# Tuning a two-helix minibinder against CyaY

The target is CyaY, an iron-sulfur cluster assembly protein from Histophilus somni, and the starting design is a 69-residue minibinder. Every structure and binding effect described here comes from computational prediction, not from measurement.

Target sequence: MNIAEYHQNIEQVWLQIEEQLEEQGCDVDCDTQGSVFTITFADRSQIVVNKQEPLLELWLASKAGGFHFAFKNNQWIAQDGKLFWQCLEQACLAHGEQVSFS

Starting binder: MDKEEREEIRRLLLILYRQTVKALRELEERVPSRGDKNEKEVEKIKALIEALKTMIKQLAKQIEALAEQ

Backbone model:
Amino acid sequence: MNIAEYHQNIEQVWLQIEEQLEEQGCDVDCDTQGSVFTITFADRSQIVVNKQEPLLELWLASKAGGFHFAFKNNQWIAQDGKLFWQCLEQACLAHGEQVSFS
Amino acid sequence: MDKEEREEIRRLLLILYRQTVKALRELEERVPSRGDKNEKEVEKIKALIEALKTMIKQLAKQIEALAEQ
Repeated sequence: MNIAEYHQNIEQVWLQIEEQLEEQGCDVDCDTQGSVFTITFADRSQIVVNKQEPLLELWLASKAGGFHFAFKNNQWIAQDGKLFWQCLEQACLAHGEQVSFS
Repeated sequence: MDKEEREEIRRLLLILYRQTVKALRELEERVPSRGDKNEKEVEKIKALIEALKTMIKQLAKQIEALAEQ
């Protein structure tokens, strides 16, 4: 995957996050600053998603810790086999919002 | 942004920062001290090291800005 493809894939991640949070009625605010995409919940708690461009990865940080995903077989997947979208769903649920990104 | 929000995002950015530093350190350990690898591989590893250093500086600036409030 080249850098242009990486950025296209990341843009699709941002669009999907925003679209599904809005469509499913989640009470959140999304903001992007530099490489960091932030989801802020009604209780002011947060999840951050980082473009780790030098490694061509997608990183997720929440109160559960930090997780790293590489793009393989059209999926963002961690070394242990966990999918980014499932981890994000679990993180959102821990912050009080039930949402599906599938 | 109130104080609780700044502290929360600062904690999350610190997680990303520390993990980026760890990734940098691991990559630095892969650089051959004697040049046993081919020239293109060494140059690629060094370029990644510099890109990670840049990311670390950017994260540090964001973290510092949040602490100044």

The binder's first helix lies across the target's sheet. Its Ile9, Leu12 and Leu16 gather around target Val48, while Gln19 reaches target Trp59 and His68. Acidic residues near the binder's N-terminus meet target Arg44. On the second helix, Ala51 and Leu52 rest against a helical turn at target Pro54.

Each mutant is built on, and compared with, the baseline: the best design so far. Mutations always refer to the binder.

## 1. What do E5V, E8R, L12N and T20S do together?

Binder Glu5 and Glu8 touch target Arg44 and Gln46, respectively. Leu12 covers target Gln46, Ile47, Val48, Ala61 and Ser62, and Thr20 hydrogen-bonds to target Gln52.

Prediction: Binding is greatly reduced, and no reliable pose emerges. Polar asparagine may suit Leu12's largely nonpolar site poorly, but the mutations cannot be judged separately.

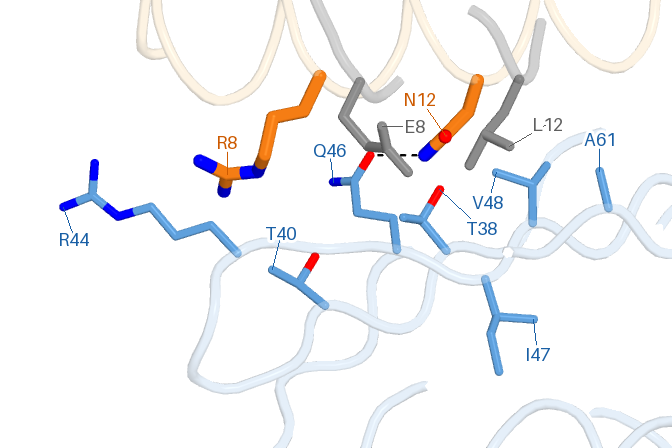
L12N and E8R near target Arg44, Gln46 and Val48, with old side chains in gray, new ones in orange and target residues in blue. Each close-up shows one of several predicted models, with close polar atoms joined by dashes; the text counts only contacts that most of the models share.

## 2. How about D2Q, E5Q, I9V and Q19K?

Binder Asp2 forms a salt bridge with target Arg44, which Glu5 also touches. Ile9 contacts target Thr38, Gln46 and Val48. Gln19 lies against target Trp59 and Gly66 and hydrogen-bonds to His68.

Prediction: This mutant ranks lower, and its placement is uncertain. Removing negative charge near target Arg44 or disturbing the His68 bond could contribute.

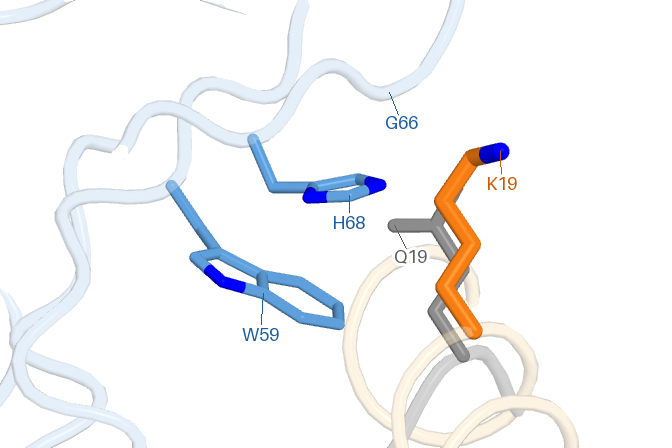
Q19K beside target Trp59, Gly66 and His68.

## 3. What happens with L48R?

Binder Leu48, on the second helix, only grazes target Pro54.

Prediction: Binding is improved, and L48R joins the baseline. Arginine makes the same glancing contact, so the interface offers no clear explanation.

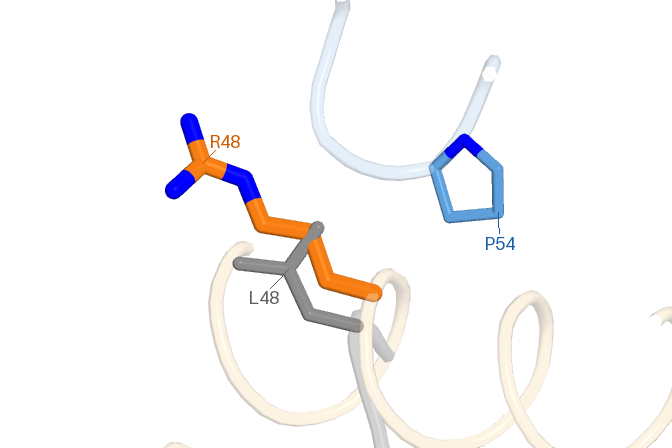
L48R near target Pro54.

## 4. Does side-chain shape matter in I9L?

In the current baseline, binder Ile9 rests on target Thr38, and its backbone hydrogen-bonds to target Gln46.

Prediction: I9L comes out ahead and is carried forward. The backbone bond stays, while the Thr38 contact drops away. The contacts do not account for the gain, though leucine's greater preference for helices might.

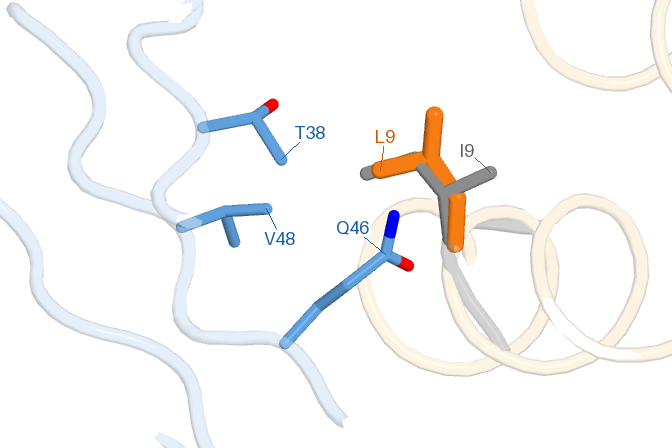
I9L with target Thr38, Gln46 and Val48.

## 5. What follows from E5Q, E8R, L52F and L59T?

Binder Glu5 and Glu8 still meet target Arg44 and Gln46. Leu52 sits against target Pro54 and Leu55, and Leu59 brushes target Val36.

Prediction: The set is computed to be strongly unfavorable, with no dependable pose. A more positive surface near target Arg44 is one possible cause, and crowding by phenylalanine is another.

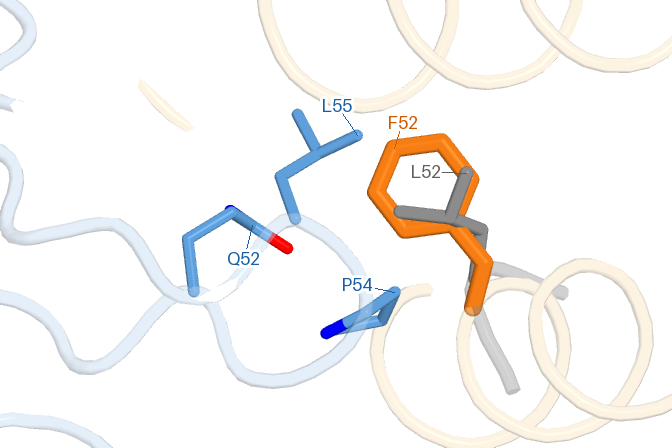
L52F next to target Gln52, Pro54 and Leu55.

## 6. What does Q62M change?

Binder Gln62 hydrogen-bonds to the backbone of target Gln33.

Prediction: Binding is essentially unchanged, so the baseline stands. Methionine lies against target Gln33 and Val36, apparently trading a polar bond for packing of similar value.

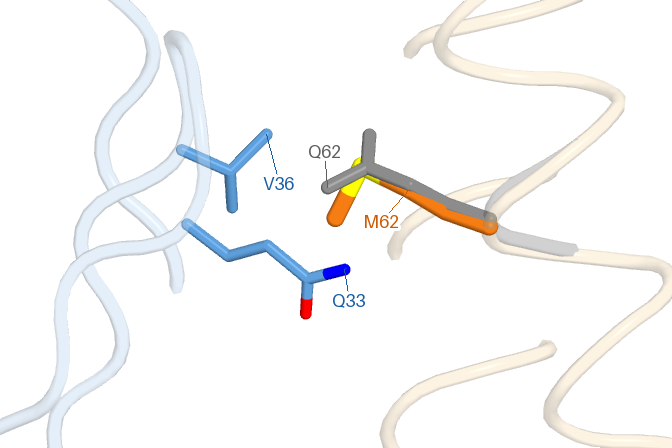
Q62M beside target Gln33 and Val36.

## 7. What does a negative charge do in Q58E?

Binder Gln58 has no persistent contact with the target.

Prediction: The mutant ranks about level and is not kept. Glutamate hydrogen-bonds to both the side chain and backbone of target Ser35, and binder Glu5 gains a salt bridge to target Arg44. Such bonds may barely repay the cost of displacing water.

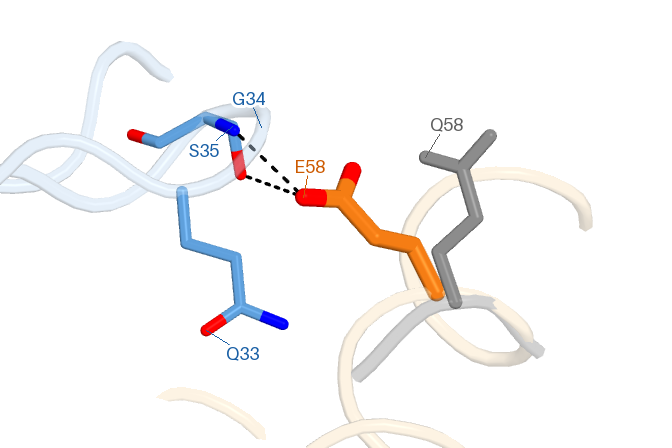
Q58E near target Gln33, Gly34 and Ser35.

## 8. How does Q19L fit beside aromatic rings?

Binder Gln19 touches target Trp59 and His68 and hydrogen-bonds to the histidine.

Prediction: Q19L is predicted to impair binding severely. Leucine contacts target Trp59 and Gly66 but loses His68. It cannot hydrogen-bond through its side chain, which suggests that this site needs a polar partner.

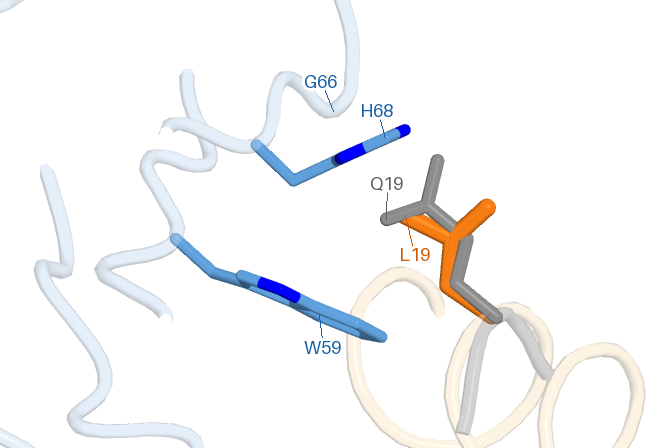
Q19L among target Trp59, Gly66 and His68.

## 9. What comes of E5K, E8Q, Q19F and M55K?

Binder Glu5 and Glu8 contact target Arg44 and Gln46, Gln19 bonds to target His68, and Met55 rests on target Gln52 and Pro54.

Prediction: This combination falls far behind. Binder Lys55 hydrogen-bonds to target Ser35 and the Lys51 backbone, but Lys5 sits against the like-charged target Arg44, and Gln8 makes only light contact. Phe19 loses target His68 just as leucine did, a plausible but unisolated cause.

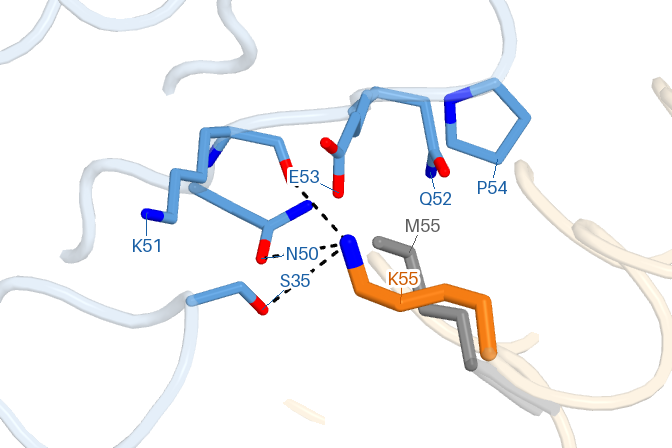
M55K near target Ser35, Lys51, Gln52 and Pro54.

## 10. How does a longer side chain fare in L12M?

Binder Leu12 nestles against target Gln46, Ile47, Val48 and Ser62.

Prediction: Binding is reduced. Methionine keeps target Val48 and Ser62 and adds Ala61, but gives up Gln46 and Ile47. Binder Leu16 also loses target Trp59, despite new contacts nearer the binder's N-terminus. Leucine's forked tip probably fits this surface better.

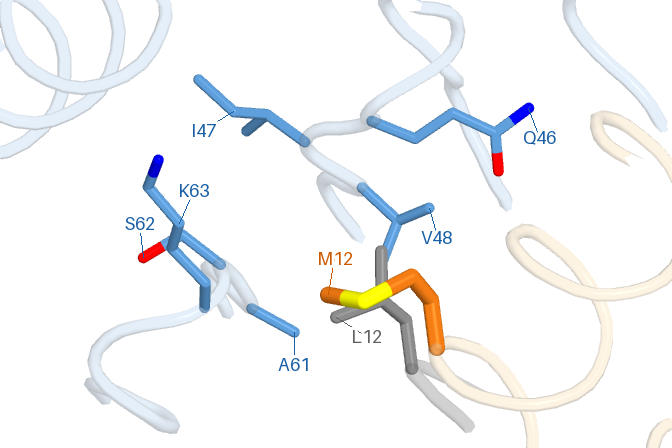
L12M with target Gln46, Ile47, Val48, Ala61 and Ser62.

## 11. And a shorter one, in L12V?

The starting point is again binder Leu12, spanning target Gln46 to Val48 and reaching Ser62.

Prediction: L12V ranks much lower. Valine touches only target Val48 and Ala61. Like methionine, it misses Gln46 and Ile47, so being hydrophobic seems insufficient without the right reach and shape.

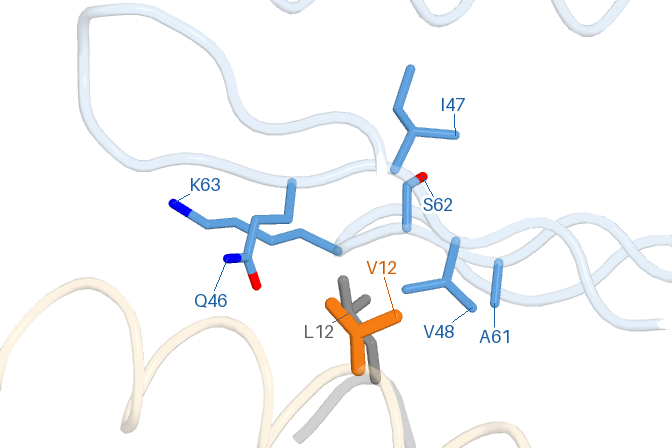
L12V with target Gln46, Ile47, Val48, Ala61 and Ser62.

## 12. What do E4R, Q19D, D36G and Q62M add up to?

Binder Glu4 and the loop residue Asp36 make no lasting target contact in this baseline. Gln19 bonds to target His68, and Gln62 to the backbone of target Gln33.

Prediction: The set is computed to be favorable, and all four mutations enter the baseline. Binder Asp19 preserves the His68 bond and Trp59 contact, Met62 meets target Gln33 and Val36, Arg4 skims target Arg44, and Gly36 stays clear. Elsewhere, binder Glu5 gains a salt bridge to Arg44 as Asp2 loosens, and Ile15 reaches target Ala61.

Aspartate may be a good partner for the histidine, but no single mutation can take the credit. Q62M alone made no clear difference earlier.

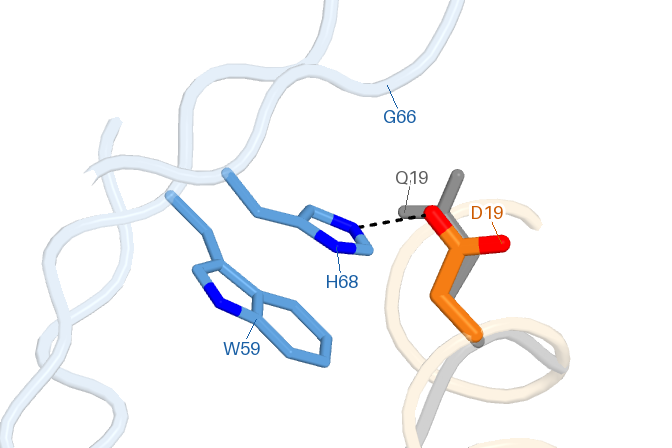
Q19D beside target Trp59, Gly66 and His68.

## 13. What is the effect of E8T?

Binder Glu8 now lies along target Ser45 and Gln46 and hydrogen-bonds to the Gln46 backbone.

Prediction: Binding is about the same, and Glu8 stays. Threonine hardly reaches target Gln46, so the glutamate's bond appears dispensable.

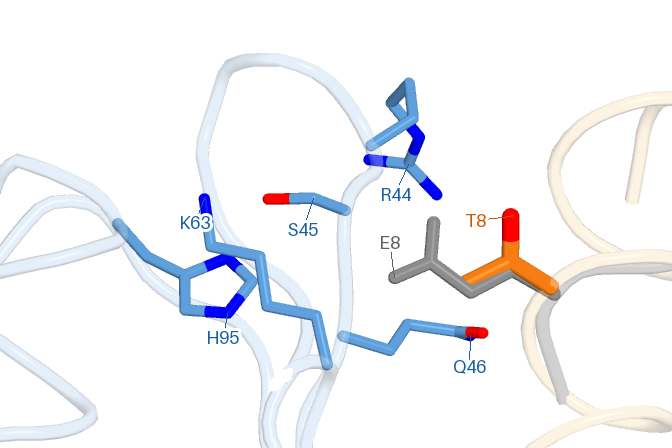
E8T near target Arg44, Ser45 and Gln46.

## 14. How do E8R, L9F, L12I and L52F combine?

Binder Glu8, Leu9 and Leu12 all engage target Gln46, with Leu12 also covering Ile47, Val48 and Ser62. Leu52 contacts target Pro54 and Leu55.

Prediction: Binding is sharply reduced, and the binder cannot be placed with confidence. Isoleucine branches close to the backbone, as valine does, and may share its poor fit at position 12. The other mutations could matter as much.

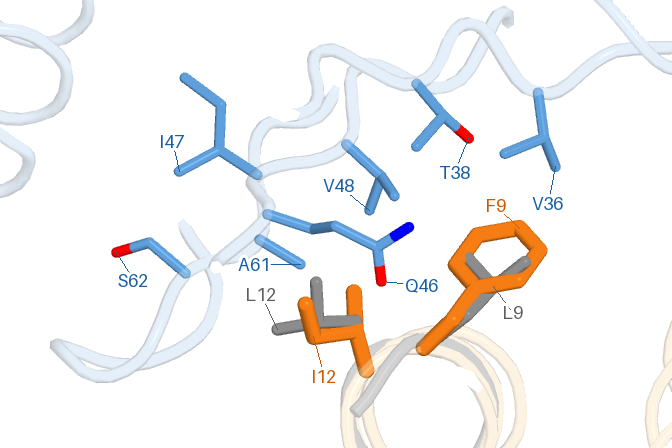
L12I and L9F, with the mutant laid onto the earlier design's pose, near target Thr38, Gln46 and Val48.

## 15. Does E68A make a difference?

Binder Glu68 sits at the end of the second helix, without regular target contact.

Prediction: The ranking is effectively unchanged, as is the baseline. Alanine also stays away from the target, which likely explains the indifference.

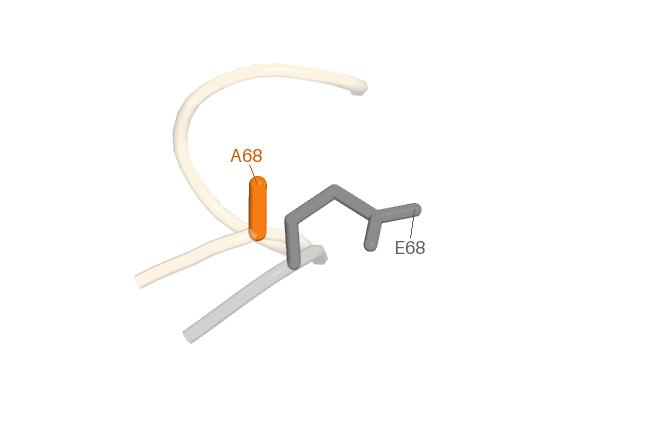
E68A, with no target residue close enough to be drawn.

## 16. Where do R4K, L16E, A51N and M55Q lead?

Binder Arg4 lightly touches target Arg44, and Leu16 rests on target Val48, Asn50, Trp59 and Ala61. Ala51 and Met55 meet target Pro54, with Met55 also touching Gln52.

Prediction: The mutant comes out far behind, without a trustworthy pose. Burying a charge in Leu16's mostly hydrophobic site is a likely cost, although the Pro54 contacts turn polar at the same time.

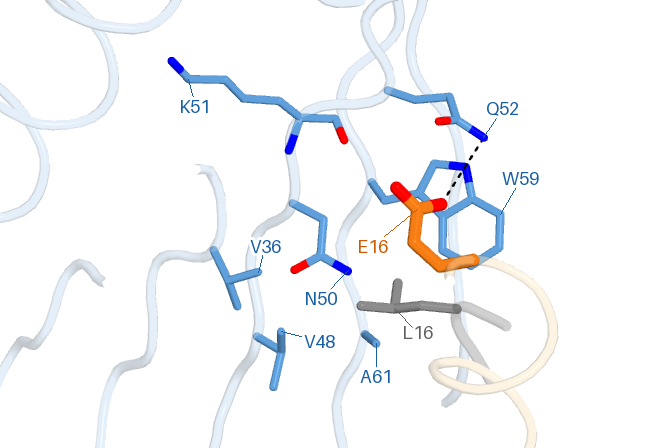
L16E among target Val48, Asn50, Trp59 and Ala61.

## 17. What about D2V, E8D, T20L and A51G?

Binder Asp2 grazes target Arg44, and Glu8 bonds to the target's Gln46 backbone. Thr20 hydrogen-bonds to target Gln52 and touches Trp59, while Ala51 meets target Pro54.

Prediction: These mutations are predicted to impair binding. Binder Val2 loses contact, Asp8 and Gly51 make only faint ones, and Leu20 keeps its neighbors without the hydrogen bond. Leu12 gains target Ala61, but Ile15 loses it and Leu16 loses target Val48. Several small losses may be accumulating.

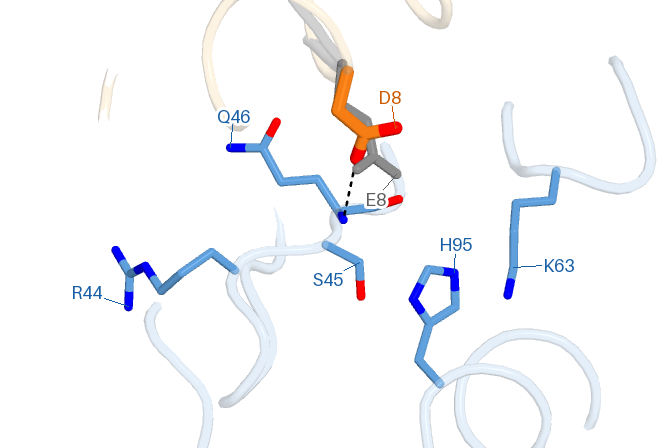
E8D near target Arg44, Ser45 and Gln46.

## 18. How does Q58E behave on this baseline?

Binder Gln58 still has no stable partner on the target.

Prediction: Binding is again about unchanged, and the mutation is not adopted. The same hydrogen bonds to target Ser35 form, without an evident net benefit.

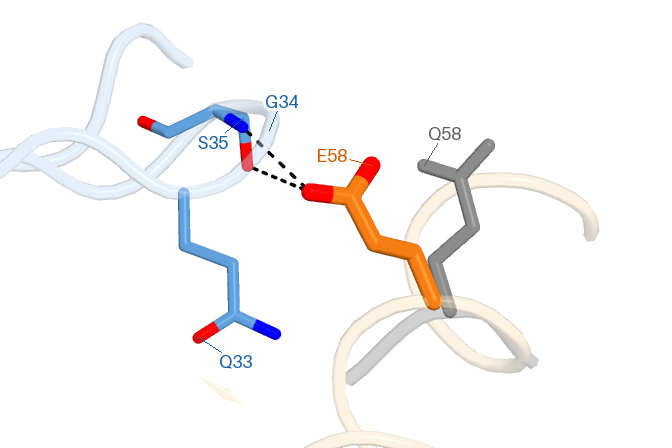
Q58E alongside target Gln33, Gly34 and Ser35.

## What CyaY wants from a binder

The best design is mutant 12, carrying E4R, I9L, Q19D, D36G, L48R and Q62M. It ranks far above the start, and its predicted interface is confident.

Final binder: MDKREREELRRLLLILYRDTVKALRELEERVPSRGGKNEKEVEKIKARIEALKTMIKQLAKMIEALAEQ

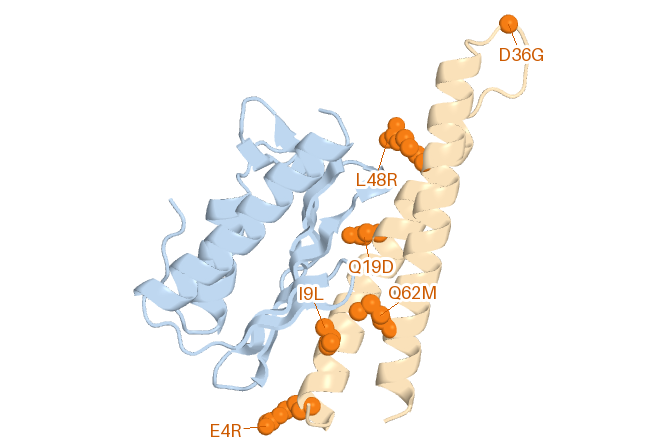
The final complex, with the target in pale blue, the binder in pale orange and side chains that differ from the start as orange spheres.

The predictions favor a hydrophobic helix face over target Val48 and Ala61. Binder position 12 prefers leucine to methionine and especially to valine, and position 9 prefers leucine to isoleucine. Leu13, Ile15 and Leu16 complete this face, though none was changed alone.

At binder position 19, they favor a hydrogen-bonding partner for target His68, either glutamine or the final design's aspartate. Binder Glu5 against target Arg44 and Thr20 against target Gln52 add polar support, while nonpolar Ala51, Leu52 and Met55 cover target Pro54. Evidence for these supporting positions comes only from combined mutations.

Arginine is favored over leucine at binder position 48, for unclear reasons. Positions 8, 58, 62 and 68 tolerate the single mutations tried, and extra hydrogen bonds to target Ser35 bring no predicted gain. The predictions argue most clearly against reshaping binder Leu12 or making position 19 nonpolar, and more tentatively against burying charge at position 16 or placing positive charge at positions 5 and 8.